Biochemist: The site on this bacterial MerR family transcriptional regulator is a greasy, mostly helical patch, bordered by charges and a polar C-terminal tail. How does an antibody Fv cover the grease while satisfying the polar rim?

The target: MGNDVTPLTLGNYLTVGEAAETLGVSRSTLRNWDKAGKLKPYRHPVNGYRLYSRNELETLLKVVQSTQ

The starting Fv: VH: QVQLVESGGGLVKPGGSLRLSCAASGFTFSSAAMNWVRQAPGKGLEWVGRISSKARGGTTDHAAPVKGRFAISRDDSENTLYLQMNSLKTEDTAVYYCTTRTFRFGDYLLGLFSVWGQGTMVTVSS VL: DIQMTQSPSSLSASVGDRVTITCRAGQSIDILLNWYQQKPGKAPKLLIYAASYLSSGVPSRFSGSGSGTDFTLTISSLQREDFATYYCQQFNTLSSFGGGTKVEIK

The predicted pose of the binder on its target:
Amino acid sequence: MGNDVTPLTLGNYLTVGEAAETLGVSRSTLRNWDKAGKLKPYRHPVNGYRLYSRNELETLLKVVQSTQ
Amino acid sequence: QVQLVESGGGLVKPGGSLRLSCAASGFTFSSAAMNWVRQAPGKGLEWVGRISSKARGGTTDHAAPVKGRFAISRDDSENTLYLQMNSLKTEDTAVYYCTTRTFRFGDYLLGLFSVWGQGTMVTVSS
Amino acid sequence: DIQMTQSPSSLSASVGDRVTITCRAGQSIDILLNWYQQKPGKAPKLLIYAASYLSSGVPSRFSGSGSGTDFTLTISSLQREDFATYYCQQFNTLSSFGGGTKVEIK
């Protein structure tokens, strides 16, 4: 539940926790995908936290749905 | 080991009918949307239609040139996709492919993959 | 049906060249576009999905970009095995392919 947490970049981005919940995977899976170059987050310029584009994640879900 | 194999192609006269089959193995067929794509000799790819999984309603969609003449169905117990082609025209002459796309999630794996059969030739000629 | 206009229809290039192929959709398809490679006598192979994501095992010299109506496939340094025909496919509304681009290597 990331309902009350706004990403540092105006709500168009999600933290690793919010992205994991959206995709139905663990936080460690997202970090592994980053390491493997499969889904690259942006990095917050001040604190280095992983930030995931909301639009990109929604698109990924549409691609998944199209295979079913 | 993921495999799709089309069969049932051949020579048919205009106005005739033909049923193509696509045998699937190596993946969970019942969970996959399935597609038919055709390619006329020396021409490009043309989407023919798709059928969703049963969990998604088993709904079908067809490209305009074949709508009302072609019907897509699936038999999940036999892992088989079908294309019933009626009222065939010479412009339906093509290699017909069955194809699916699978999205894979793993600890280090994320991506969309495609699987295609080898194709089966349908020739509509007087 | 969303019309996909692909250009050029053919091109010739040398090994090492940068090759650019474009697709234009008749209406916005967001990023719901795939790129395929097809070699003579073979079934097509998925290269790029959702405009810019590489399918597994596809060399990094292939890249895709674009959103809305205009999309580009780029081969950064053409190799001999890249002789093929390339197709875009939208899957936003039903589905449709572009007309293809035949890439010939000098």
């Amino acid at each position: 539940m990331g309902n009350d947490v706004t990403p540092l970049t105006l709500g168009n981005y999600l933290t690793v926790g919010e992205a994991a919940e959206t995709l139905g995977v663990s936080r460690s899976t997202l970090r592994n995908w980053d390491k493997a170059g499969k889904l690259k987050p942006y990095r917050h310029p001040v604190n280095g936290y992983r930030l995931y584009s909301r639009n990109e994640l929604e698109t990924l879900l549409k691609v998944v749905q199209s295979t079913q | 080991q993921v495999q799709l194999v089309e069969s049932g192609g051949g020579l048919v006269k205009p106005g005739g009918s033909l049923r193509l089959s696509c045998a699937a193995s190596g993946f969970t067929f019942s969970s996959a949307a399935m597609n038919w794509v055709r390619q006329a000799p020396g021409k490009g790819l043309e989407w023919v239609g798709r059928i969703s999984s049963k969990a998604r309603g088993g709904t079908t969609d067809h490209a305009a040139p074949v709508k009302g003449r072609f019907a897509i169905s699936r038999d999940d117990s036999e892992n088989t996709l079908y294309l019933q082609m009626n009222s065939l025209k010479t412009e339906d002459t093509a290699v017909y492919y069955c194809t699916t796309r699978t999205f894979r999630f793993g600890d280090y794996l994320l991506g969309l993959f495609s699987v295609w059969g080898q194709g089966t030739m349908v020739t509509v000629s007087s | 049906d969303i019309q996909m206009t692909q250009s050029p229809s053919s091109l010739s290039a040398s090994v090492g060249d940068r090759v650019t192929i474009t697709c234009r959709a008749g209406q916005s398809i967001d990023i719901l576009l795939n790129w395929y490679q097809q070699k003579p006598g073979k079934a097509p192979k998925l290269l790029i999905y959702a405009a810019s994501y590489l399918s597994s095992g596809v060399p990094s010299r292939f890249s895709g970009s674009g959103s809305g109506t205009d999309f580009t496939l780029t081969i950064s340094s053409l190799q001999r095995e890249d002789f093929a025909t390339y197709y875009c496919q939208q899957f936003n509304t039903l589905s449709s392919f572009g007309g293809g681009t035949k890439v010939e290597i000098k």

Structural biologist: All the structures and binding outcomes here are computed, and none has been measured. Numbering runs sequentially along each chain. Binder residues carry VH or VL, and the parent is the best design so far.

Biochemist: VH S31, in CDR-H1, only grazes target T67 and Q68. Is the S31D mutant worth synthesizing for tighter binding?

Structural biologist: Probably not; predicted binding looks unchanged. Aspartate stays just as peripheral, with no evident partner for its charge.

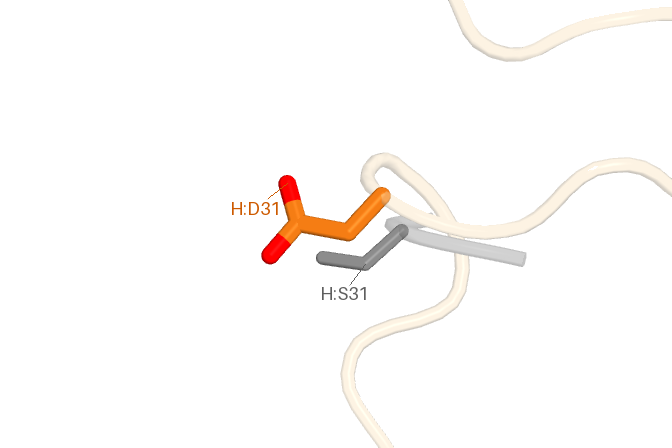
VH S31D, with no target residue near enough to draw; close-ups show the old side chain in gray, the new in orange and target residues in blue. Throughout, dashed lines are the polar contacts of just the one model drawn; the text goes by what most predictions agree on, which may be fewer bonds.

Biochemist: VH F103, in CDR-H3, rests against target L60, V63 and V64. Would you expect F103L to help engagement?

Structural biologist: No, it is predicted to hinder it. Leucine finds no lasting contact, VH F105 leaves target W33 and V64, and VH G106 loses its backbone hydrogen bond to W33. New contacts from VH R101 and L109 apparently don't compensate. The ring may seat the whole loop.

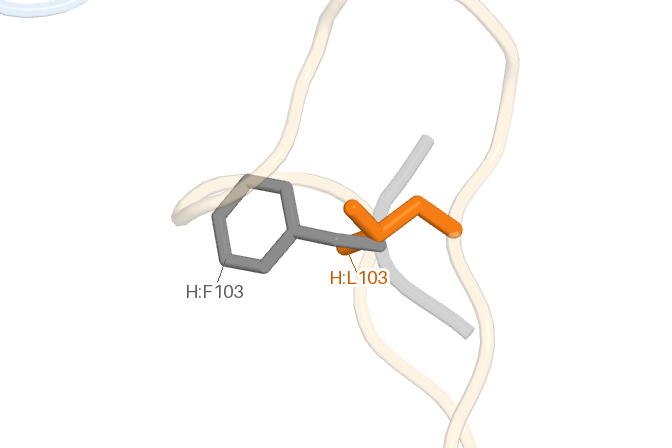
VH F103L, with the parent overlaid on the new pose and no target residue within drawing range.

Biochemist: VH L112, in the same loop, touches target V63. If we introduce L112I, should the binder improve?

Structural biologist: No, expect a decline. Isoleucine makes no consistent contact, and the Fv adopts a different pose. Branching nearer the backbone may spoil the fit, despite the similar greasiness.

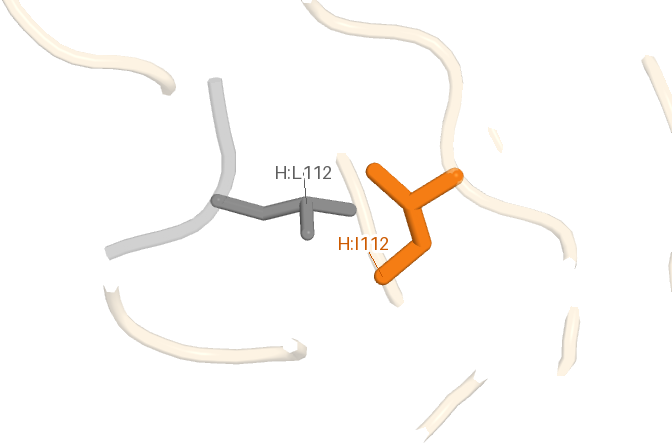
VH L112I, with the parent overlaid on the new pose and no target residue nearby.

Biochemist: VH L110, also in CDR-H3, nestles against target W33, K38 and L60. Claim: L110V binds better than the parent. Agree?

Structural biologist: Disagree; it is predicted to bind worse. Valine merely brushes K38, probably for lack of reach. The pose shifts, and VH F103 trades its hydrophobic partners for target T67.

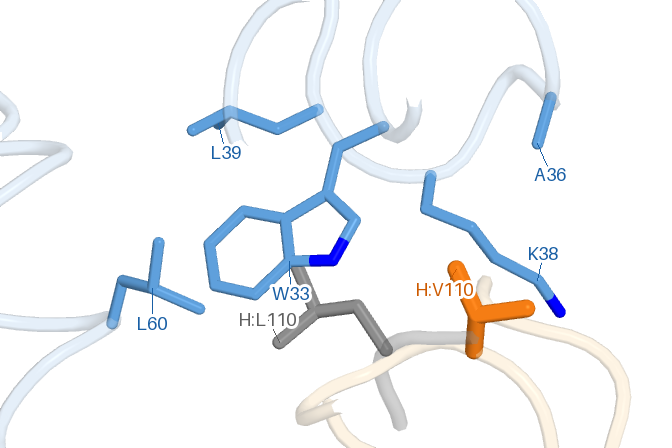
VH L110V beside target W33, A36, K38, L39 and L60.

Biochemist: Suppose VH S31, at the fringe of target T67 and Q68, becomes glutamate. Is S31E an upgrade?

Structural biologist: More of a wash in the predictions. The longer acid still only skims those residues. VH A33 adds packing against T67, without apparent benefit.

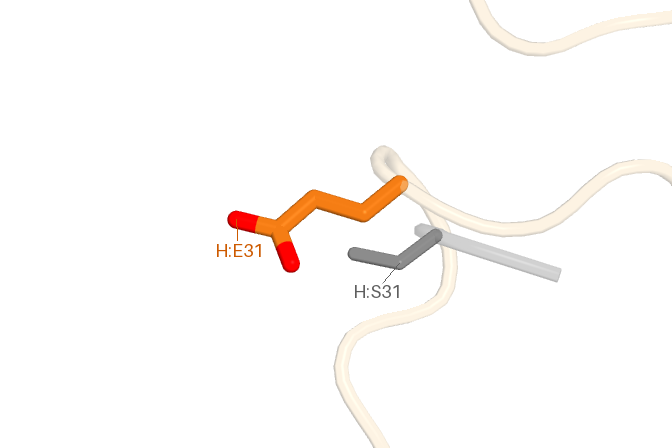
VH S31E, with no target residue close enough to show.

Biochemist: VH A33, in CDR-H1, makes a backbone-to-backbone hydrogen bond with target T67 and sits against Q68. Would A33N be a step backward?

Structural biologist: Yes, predicted binding worsens sharply. No reliable pose emerges, so I can only infer that a larger, polar side chain crowds the spot where the backbones meet.

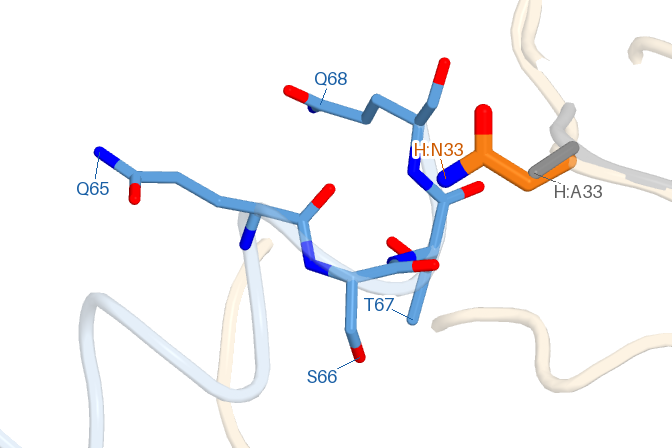
VH A33N overlaid on the parent's pose, near target Q65, S66, T67 and Q68.

Biochemist: VL Y53, in CDR-L2, hydrogen-bonds to target E56. Is Y53V worth making?

Structural biologist: No, it is expected to bind worse. Valine has no hydroxyl to donate and keeps no stable contact. VH F103 also loses target L60, V63 and V64, though other contacts form. The tyrosine may help hold the Fv in register.

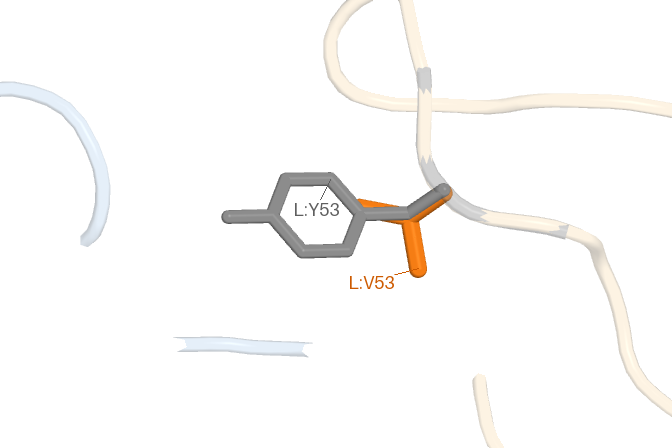
VL Y53V, with the parent overlaid on the new pose and no target residue in range.

Biochemist: Back to VH A33, tucked against target T67 and Q68. Would A33E help engagement?

Structural biologist: No, it is predicted to hinder it severely, again leaving the pose uncertain. As with asparagine, too much polar bulk is a plausible cause.

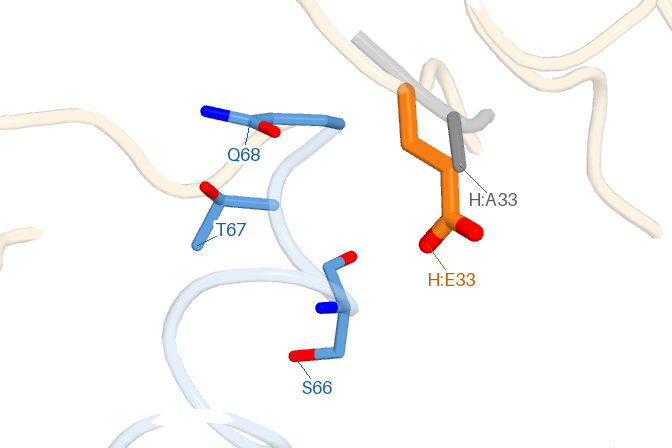
VH A33E with target S66, T67 and Q68.

Biochemist: If we introduce VH F103I, where the ring covers target L60, V63 and V64, should we expect improvement?

Structural biologist: No, the prediction is a decline. Isoleucine only grazes target T67. VH L109 picks up L60 and V64, but VH F105 and G106 lose their hold as they do with leucine. Hydrophobicity alone seems insufficient without the broad, flat ring.

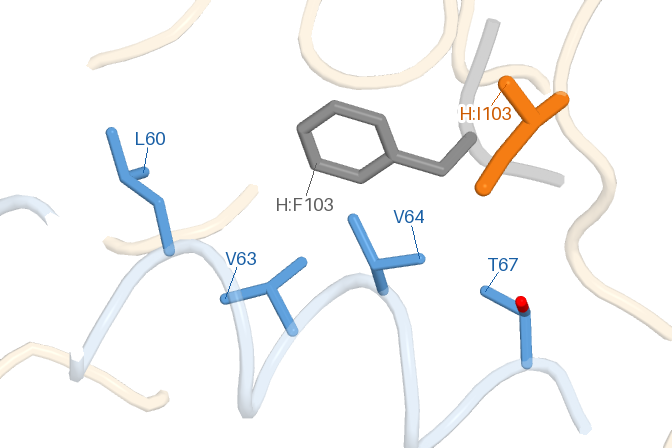
VH F103I with target L60, V63, V64 and T67.

Biochemist: Claim: replacing VH S31, which hardly meets target T67 and Q68, with threonine beats the parent. Agree?

Structural biologist: Disagree; S31T is predicted to be about equal. The contact remains marginal, so the extra methyl presumably buries little.

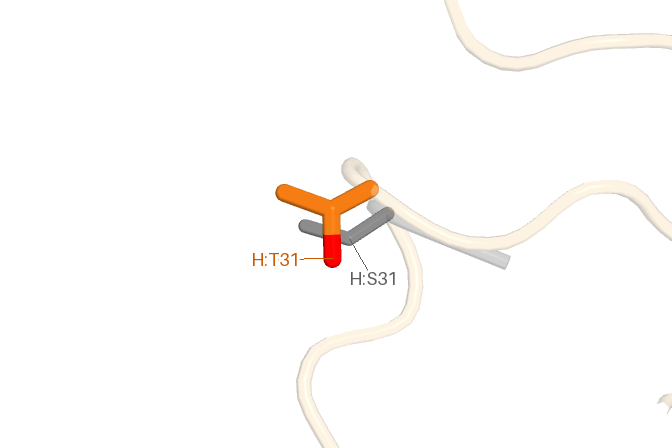
VH S31T, with no target residue near enough to draw.

Biochemist: Suppose that same glancing serine becomes proline. Is VH S31P an upgrade?

Structural biologist: No, the models call it a wash. Proline also just brushes target T67 and Q68, and the loop seems to tolerate its rigidity.

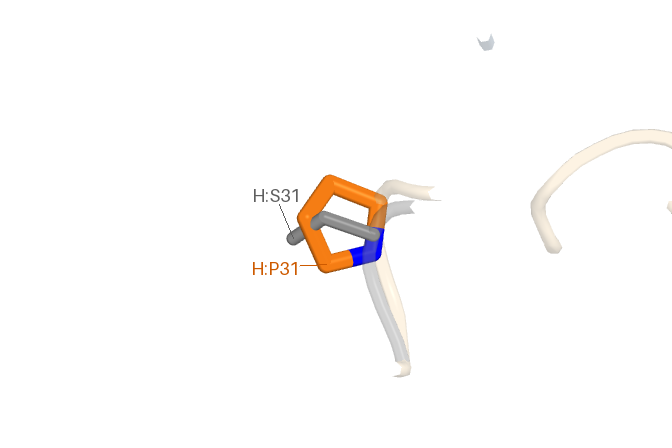
VH S31P, with no target residue within drawing range.

Biochemist: VH S52, in CDR-H2, lightly touches target Q68. Would S52G be a step backward?

Structural biologist: More like standing still, as modelled. Glycine remains at the edge of Q68, and VL Y49 gains contact with target V63. The serine hydroxyl apparently contributes little.

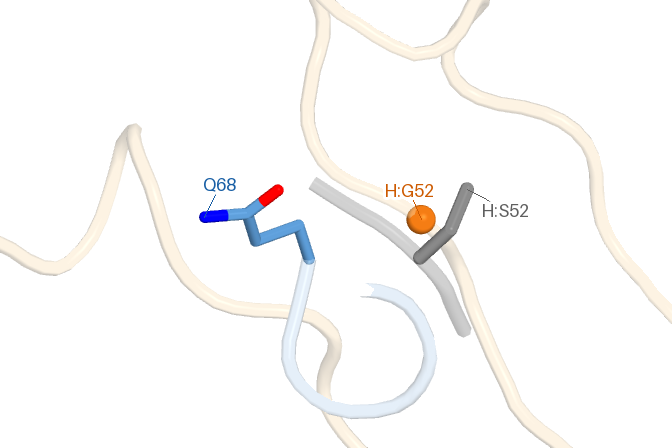
VH S52G beside target Q68.

Biochemist: What about aspartate for that serine bordering target Q68? Is VH S52D worth synthesizing?

Structural biologist: No, it is predicted to bind worse, and no trustworthy pose comes out. Q68 ends the target chain as modelled, so its terminal carboxylate might repel an acid, but that is conjecture.

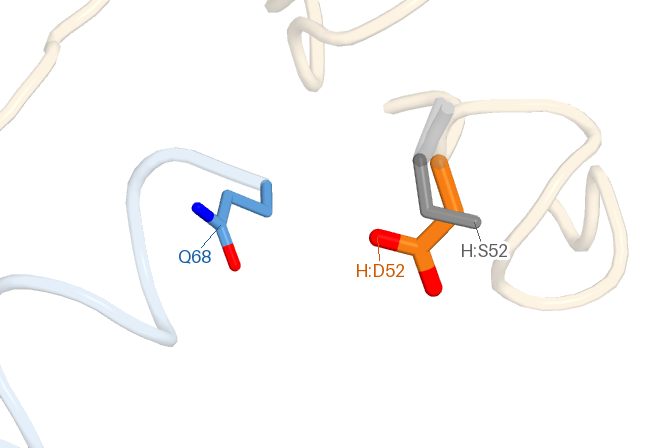
VH S52D overlaid on the parent's pose, beside target Q68.

Biochemist: Would you expect VH S52R to help, given serine's faint contact with target Q68?

Structural biologist: Yes, it should help by the predictions, and this mutant becomes the parent. Arginine packs against Q68, although VH L110 loses target L60. Reach probably matters, and a positive charge near the chain's end would fit the glycine and aspartate results, though no salt bridge appears.

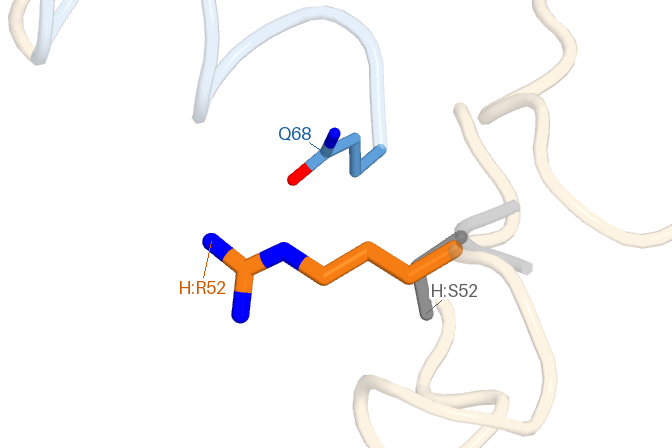
VH S52R beside target Q68.

Biochemist: VL I31, in CDR-L1, leans on target T59. If we add I31R to the parent carrying VH S52R, should it improve?

Structural biologist: Yes, improvement is expected, and this swap is kept too. Arginine only skims T59, while neighboring VL L32 gains packing against target K62. The loop may settle more favorably, but the contacts don't clearly explain the gain.

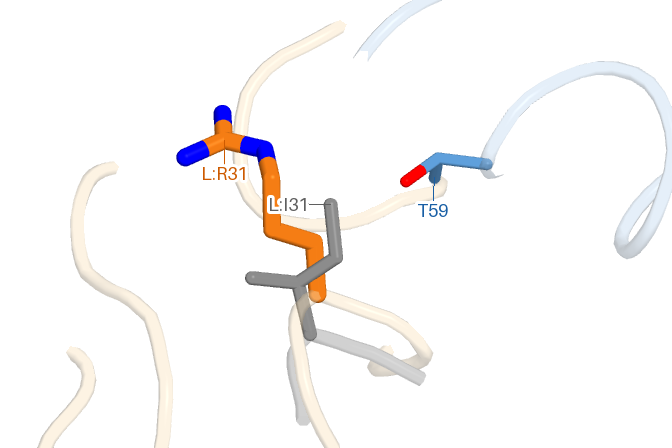
VL I31R beside target T59.

Biochemist: Which design comes out best overall?

Structural biologist: The one combining VH S52R and VL I31R. It is predicted to bind far better than the start, with moderate confidence in the interface.

Its sequence: VH: QVQLVESGGGLVKPGGSLRLSCAASGFTFSSAAMNWVRQAPGKGLEWVGRIRSKARGGTTDHAAPVKGRFAISRDDSENTLYLQMNSLKTEDTAVYYCTTRTFRFGDYLLGLFSVWGQGTMVTVSS VL: DIQMTQSPSSLSASVGDRVTITCRAGQSIDRLLNWYQQKPGKAPKLLIYAASYLSSGVPSRFSGSGSGTDFTLTISSLQREDFATYYCQQFNTLSSFGGGTKVEIK

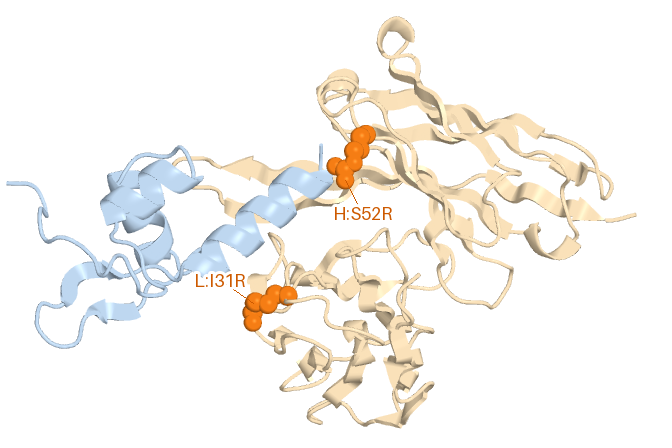
The whole final complex, with the target pale blue, the binder pale orange and the changed side chains as orange spheres.

Biochemist: So what does this target want from a binder?

Structural biologist: The predictions favor a well-fitted hydrophobic CDR-H3: phenylalanine at VH 103 over target V63 and V64, and leucines at VH 110, against W33 and K38, and VH 112, against V63. VH F105 and G106 also engage W33, though neither is varied here.

At the tail, they favor small alanine at VH 33, pairing its backbone with target T67, and arginine at VH 52 against Q68. Along the rim, they favor tyrosine at VL 53 for target E56 and arginine at VL 31, beside the untested salt bridge from VL D30 to target K62. VH 31 tolerates every swap tried, without predicted gain.

They argue against shrinking or rebranching the CDR-H3 anchors, larger polar side chains at VH 33, aspartate at VH 52 and valine at VL 53.